# Mutating a minibinder against Escherichia coli YhbY

The target was the RNA-binding protein YhbY from Escherichia coli.

Target sequence: MNLSTKQKQHLKGLAHPLKPVVLLGSNGLTEGVLAEIEQALEHHELIKVKIATEDRETKTLIVEAIVRETGACNVQVIGKTLVLYRPTKERKISLPR

Starting binder sequence: EEGFLKELPAPHEYPRTIQILRTYADIAARKVAETGSENLRRHLRYARRQLARVEALDARARQ

Predicted starting complex, target first:
């Protein structure tokens, strides 16, 4: 899924006050964690995932794996937080043109 | 610390775990090819070792 710069900026604004709803722990991206991410995306469309790793390269691998497995868009990575967006059929979030 | 699989999954999780590990290994291999990072090579070796381990467990569980 491709988002324009304008659309990403809109989503970043909406995400700013959100708290992470999923935390990747010491076991990393497991089947259970992926299922949590899928459910959160289906319910909220826009979520934050906390990736508790000290290694930047590991974080990059995990972020890309999440994007591939979920089909969600990487809106932003700030520190240990990934902002993900995936629309549902309900289109709960309106994007600018 | 590394964010990779540290404990073996339950048998019903094997197929999805294999898929996740294959995705990890594919991404790591591409980045190693691009950067030559020794840290990423370590991650790649670990992911491949765990993938082979879980694939063998999955194959045995299907017998």
């Amino acid at each position: 899924m491709n988002l324009s710069t304008k659309q990403k900026q809109h989503l970043k604004g909406l995400a700013h006050p959100l708290k992470p709803v999923v935390l990747l722990g010491s076991n990393g991206l497991t089947e259970g964690v992926l299922a949590e991410i899928e459910q959160a995306l289906e319910h909220h469309e826009l979520i934050k995932v906390k990736i508790a790793t000290e290694d930047r390269e590991t974080k990059t691998l995990i972020v890309e794996a999440i994007v591939r497995e979920t089909g969600a868009c990487n809106v932003q990575v700030i520190g240990k937080t990934l902002v993900l967006y995936r629309p549902t059929k309900e289109r709960k979030i309106s994007l600018p043109r | 610390e590394e964010g990779f699989l540290k404990e073996l999954p339950a048998p019903h999780e094997y197929p999805r775990t294999i898929q996740i590990l294959r995705t990890y290994a594919d991404i790591a291999a591409r980045k190693v090819a691009e950067t030559g990072s020794e840290n990423l090579r370590r991650h790649l070796r670990y992911a491949r070792r765990q993938l082979a381990r879980v694939e063998a467990l999955d194959a045995r569980a299907r017998q």

All structures and binding effects described here were computed, and none was measured.

## 1. Gln19Tyr + Asp26Tyr

Compared with the starting design, the binder carrying Gln19Tyr + Asp26Tyr showed a large loss of predicted affinity. In the binder's first helix, Gln19 had hydrogen-bonded to target Glu69, and Asp26 had formed a salt bridge with target Arg68. The variant could not be placed reliably on the target, so its contacts were unknown. Two bulky rings may have disrupted these polar pairings, but neither could be blamed individually. The starting design remained the running best.

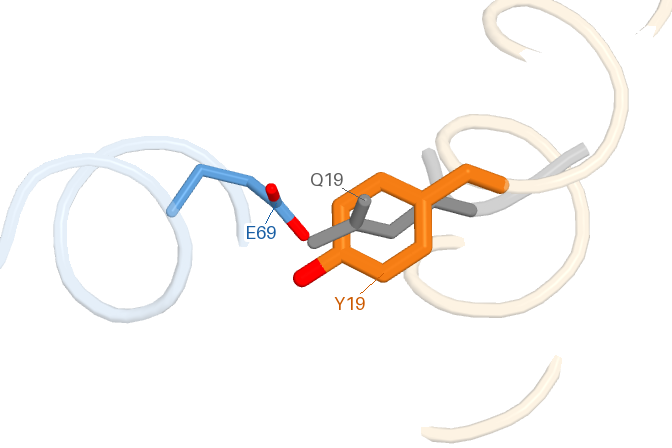
Gln19Tyr is shown with the old side chain in gray, the new one in orange and target Glu69 in blue. Here and below, any dashes link polar atoms that lie close in one sampled model; some don't hold up in repeat predictions, and the text doesn't count them.

## 2. Asn39Thr

What Asn39Thr did, basically, was leave predicted binding as it was. Asn39, in the binder's second helix, had hydrogen-bonded to target Asp55 and Glu57, whereas threonine only grazed those residues and Thr58. The hydrogen bonds apparently added little, as often happens when water can satisfy the same groups. The mutation was not kept.

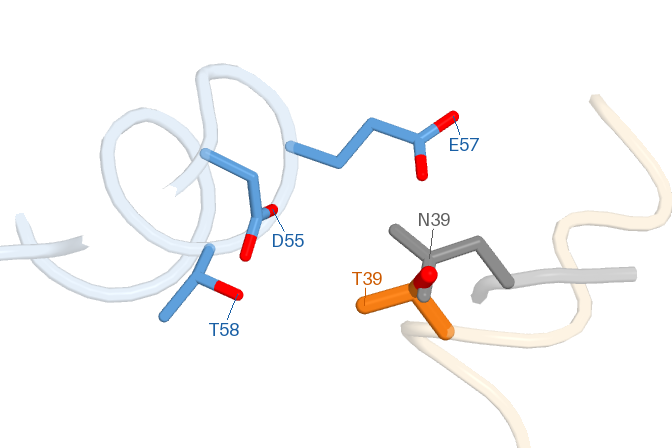
Asn39Thr is shown beside target Asp55, Glu57 and Thr58.

## 3. Leu40Arg + His43Val

Carrying Leu40Arg + His43Val, the binder was predicted to bind far worse than the running best. In its second helix, Arg40 preserved leucine's packing against target Glu57 and added a salt bridge to it. Val43, however, lost histidine's hydrogen bond to target Thr58 and made only glancing contact with Thr58 and Leu61. A short, nonpolar side chain at 43 may have cost more than the bridge returned, although the two mutations were not separated. Both were dropped.

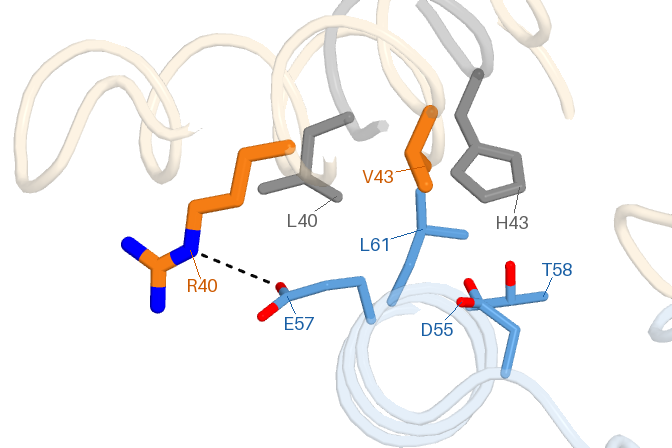
Leu40Arg + His43Val is shown with target Asp55, Glu57, Thr58 and Leu61.

## 4. Glu1Leu + Glu13His

In this binder, Glu1Leu + Glu13His boosted predicted binding. Position 1, in the binder's N-terminal loop, made no lasting target contact before or after. In the first helix, Glu13 had pressed its negative charge close to target Glu31, and histidine kept the packing without that charge. Relief of repulsion was therefore the likelier explanation, though this pair alone could not prove it. The variant became the running best.

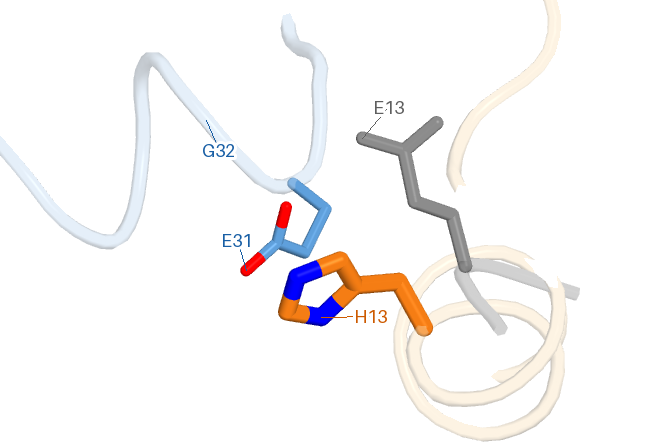
Glu13His is shown beside target Glu31 and Gly32.

## 5. His13Asp

For His13Asp, the computed binding verdict was probably unfavorable. Aspartate still rested against target Glu31, but it brought two carboxylates together again. This single mutation gave tentative support to the idea that negative charge was unwelcome at binder position 13. His13 stayed.

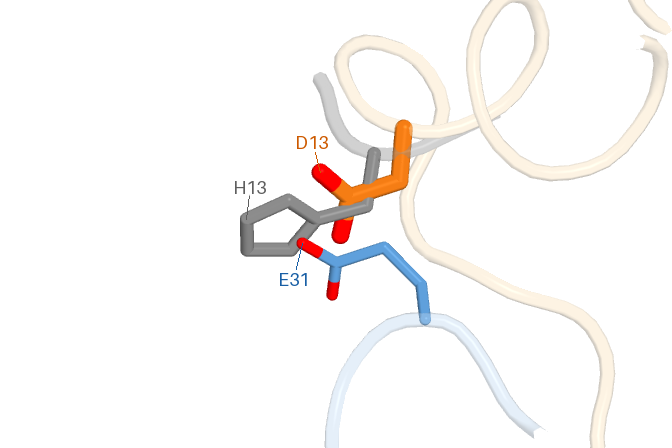
His13Asp is shown beside target Glu31.

## 6. His13Asn

Compared with the running best, the binder carrying His13Asn showed essentially no change in predicted affinity. Asparagine packed against target Glu31 and also hydrogen-bonded to it. Because asparagine resembles aspartate in size but is neutral, the result suggested that avoiding negative charge mattered more than adding a hydrogen bond. The binder again kept His13.

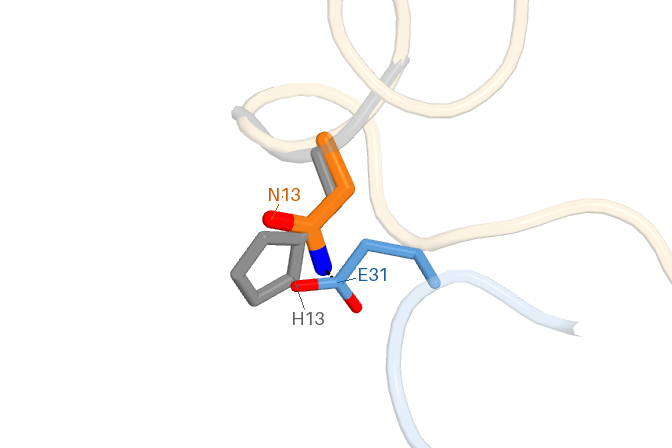
His13Asn is shown beside target Glu31.

## 7. His13Glu + Thr23Ser

What His13Glu + Thr23Ser did was reduce predicted binding. Binder Glu13 restored the like charge beside target Glu31. Farther along the first helix, Ser23 retained threonine's hydrogen bond to target Glu69 and its packing against Arg68 and Glu69, but, being a methyl group smaller, lost contact with Ala65. Renewed repulsion fitted the earlier variants, and thinner packing may have contributed. Neither mutation was retained.

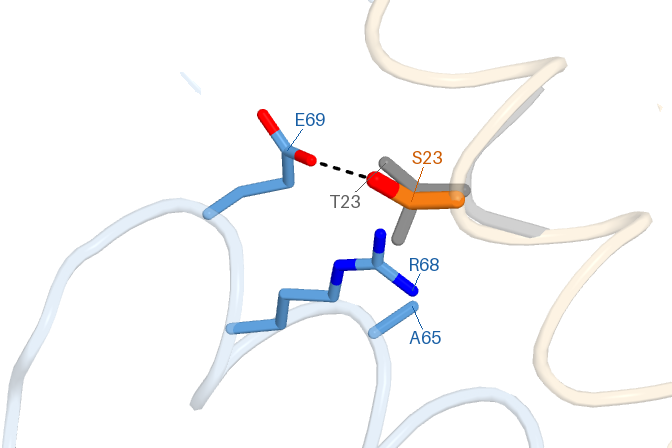
Thr23Ser is shown with target Ala65, Arg68 and Glu69.

## 8. Gly3Trp + Gln19Tyr

Carrying Gly3Trp + Gln19Tyr, the binder was expected to bind far worse than the running best. Its loop residue Gly3 had brushed target Ser26 and Asn27, and its Gln19 had hydrogen-bonded to target Glu69. No trustworthy bound structure emerged. Tyr19 had now accompanied two large losses, which cast suspicion on it, but replacing a flexible glycine with tryptophan could also have been damaging. Both mutations were discarded.

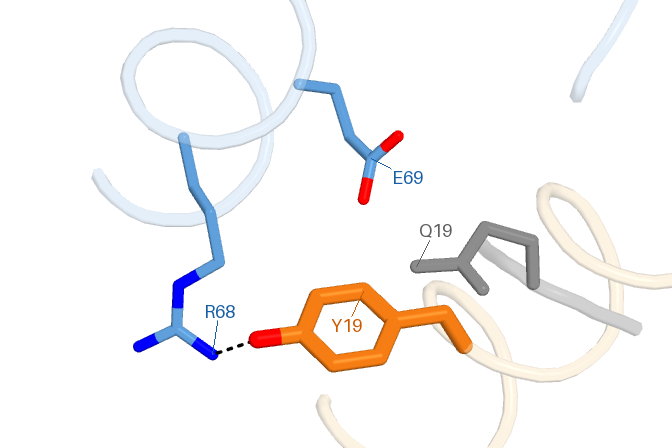
Gln19Tyr is shown beside target Arg68 and Glu69.

## 9. Gln19Lys + Ser37Tyr

In this binder, Gln19Lys + Ser37Tyr reduced modelled binding. Lys19 exchanged a hydrogen bond for a salt bridge with target Glu69. In the loop between the binder's helices, Tyr37 lay against target Glu57 without serine's hydrogen bond, and binder Asn39 also lost its bond to that glutamate. The ring may have disturbed this polar patch, or lysine may have fitted poorly despite its charge. The running best was unchanged.

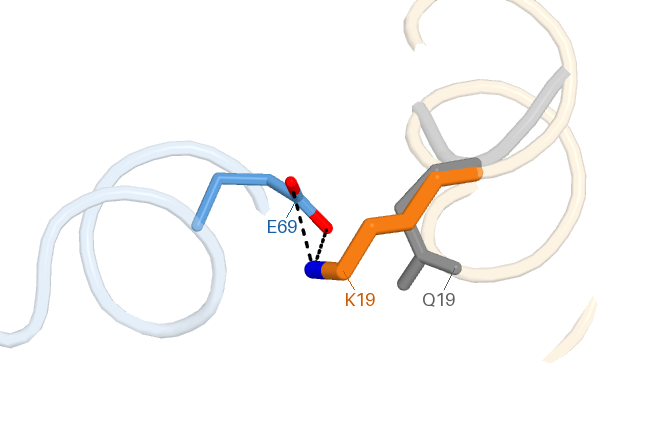
Gln19Lys is shown beside target Glu69.

## 10. Gln19Ser

For Gln19Ser, the predicted binding verdict was neutral. Serine's hydroxyl hydrogen-bonded to target Glu69 as glutamine's amide had done, so a small polar side chain seemed sufficient here. The binder kept Gln19.

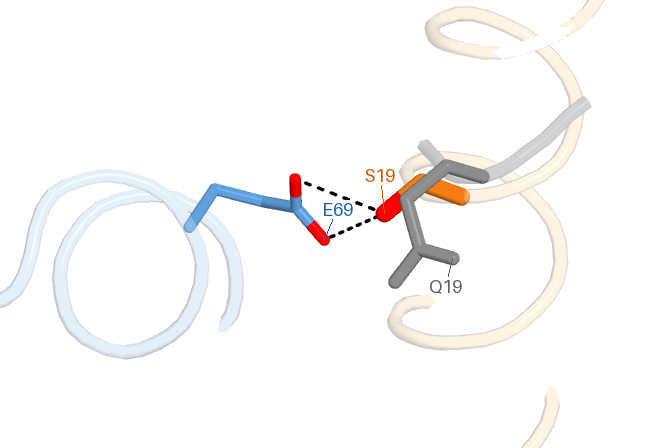
Gln19Ser is shown beside target Glu69.

## 11. Tyr24Leu + Asn39Arg

Compared with the running best, the binder carrying Tyr24Leu + Asn39Arg showed a gain in predicted affinity. In its first helix, Tyr24 had packed against target Leu61, while leucine reached both Leu61 and Ala65, plausibly fitting this nonpolar face better. Binder Arg39 replaced asparagine's hydrogen bonds with packing and a salt bridge to target Asp55, bringing positive charge to an acidic patch. Either mutation or both could have produced the gain, and both entered the running best.

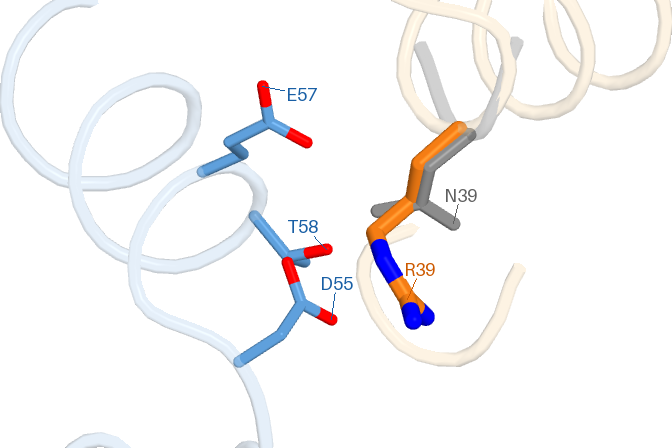
Asn39Arg is shown with target Asp55, Glu57 and Thr58.

## 12. Gln19Ser + Leu40Tyr

What Gln19Ser + Leu40Tyr did, basically, was leave computed binding where it stood. Binder Gln19 by now scarcely reached target Glu69, and serine restored a hydrogen bond there. Binder Tyr40 maintained the packing against target Glu57 and hydrogen-bonded to its backbone. The new bonds may merely have repaid the cost of displacing water. Neither mutation was carried forward.

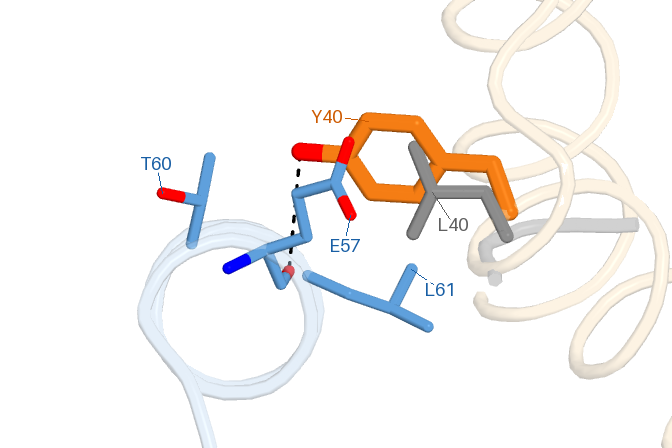
Leu40Tyr is shown with target Glu57, Thr60 and Leu61.

## 13. Ile20Arg + Arg39His

Carrying Ile20Arg + Arg39His, the binder was predicted to bind worse than the running best. In its first helix, Ile20 had nestled against target Leu29, Glu31 and Leu34. Arginine formed salt bridges with target Glu31 and Glu69 but left Leu29, while binder Arg16 lost its own bridge to Glu69. Binder His39 still touched target Asp55, without a salt bridge. The loss could have reflected charge at a largely hydrophobic site, competition between arginines, or the missing bridge at 39. The variant was set aside.

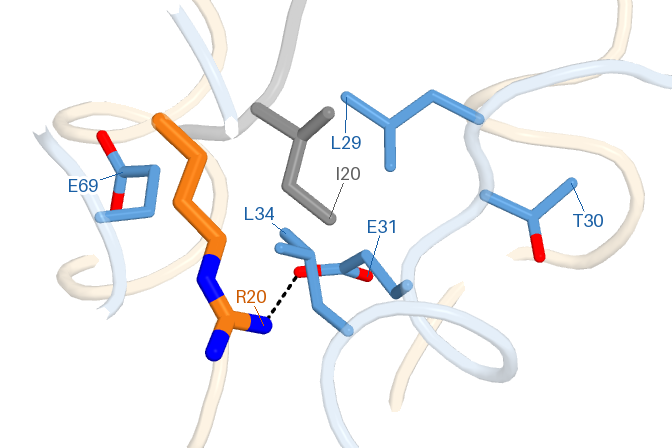
Ile20Arg is shown with target Leu29, Thr30, Glu31, Leu34 and Glu69.

## 14. His43Asn

In this binder, His43Asn boosted predicted binding. Like histidine, asparagine hydrogen-bonded to target Thr58 and packed against Leu61, so the local contacts did not explain the gain. Elsewhere, binder Leu1 gained contact with target Ile62, and binder Phe4 with target Leu24 and Gly28. The smaller side chain perhaps helped the N-terminal loop settle. The variant became the running best.

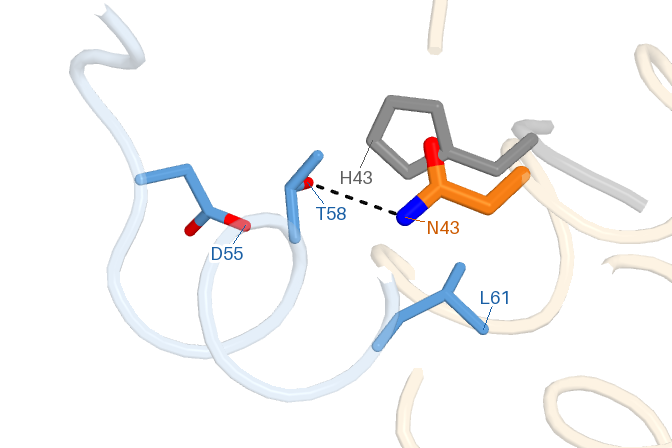
His43Asn is shown with target Asp55, Thr58 and Leu61.

## 15. Leu5Ser + Ala28Lys

For Leu5Ser + Ala28Lys, the predicted binding verdict was strongly unfavorable. The binder's loop residue Leu5 had hydrogen-bonded through its backbone to target Asn27, and its first-helix Ala28 had sat against target Leu61. The variant's placement was too uncertain to reveal new contacts. Serine may have loosened the loop, or a long, charged lysine may have crowded a nonpolar contact. Neither mutation was kept.

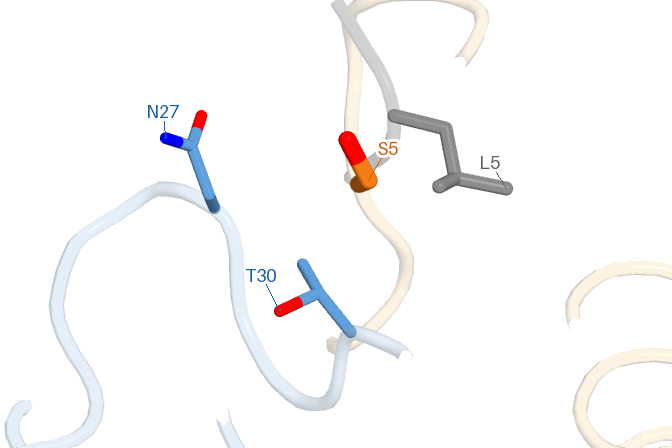
Leu5Ser is shown beside target Asn27 and Thr30.

## The final design and what the predictions favored

The overall best was variant 14, carrying Glu1Leu + Glu13His + Tyr24Leu + Asn39Arg + His43Asn. It was predicted to bind far better than the starting design, with a confidently modelled interface.

Final binder sequence: LEGFLKELPAPHHYPRTIQILRTLADIAARKVAETGSERLRRNLRYARRQLARVEALDARARQ

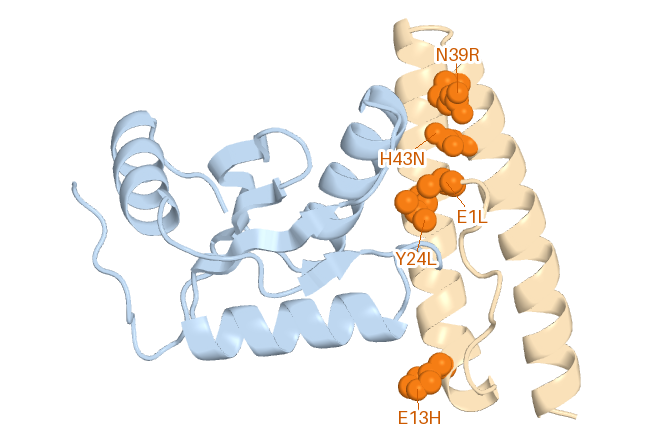
The final complex is shown with the target in pale blue, the binder in pale orange and the side chains that differ from the start as orange spheres.

The predictions favored a nonpolar center, with binder Ile20 against target Leu29 and Leu34, and binder Leu24, Ile27 and Ala28 around target Leu61 and Ala65. The binder's N-terminal loop added packing through Leu1 and Phe4, while the backbone of residues 5 to 7 hydrogen-bonded to target Asn27.

Around that center, the favored design matched charges: binder Arg16 with target Glu69, Asp26 with target Arg68, Arg30 and Lys31 with target Glu64, and Arg39 with target Asp55. None of these bridges was tested in isolation. Neutral polar residues suited several other binder positions: histidine or asparagine at 13, glutamine or serine at 19, and asparagine at 43, facing target Thr58. Binder Thr23 and Ser37 supplied hydrogen bonds to target Glu69 and Glu57, respectively.

The predictions argued against an acidic residue at binder position 13, beside target Glu31. Paired mutations also cautioned, less directly, against tyrosine at 19, 26 or 37, long positive side chains at 20, 28 or 40, valine at 43, and tryptophan at 3 or serine at 5. A new salt bridge or hydrogen bond did not guarantee better predicted binding, especially when existing contacts were lost along the way.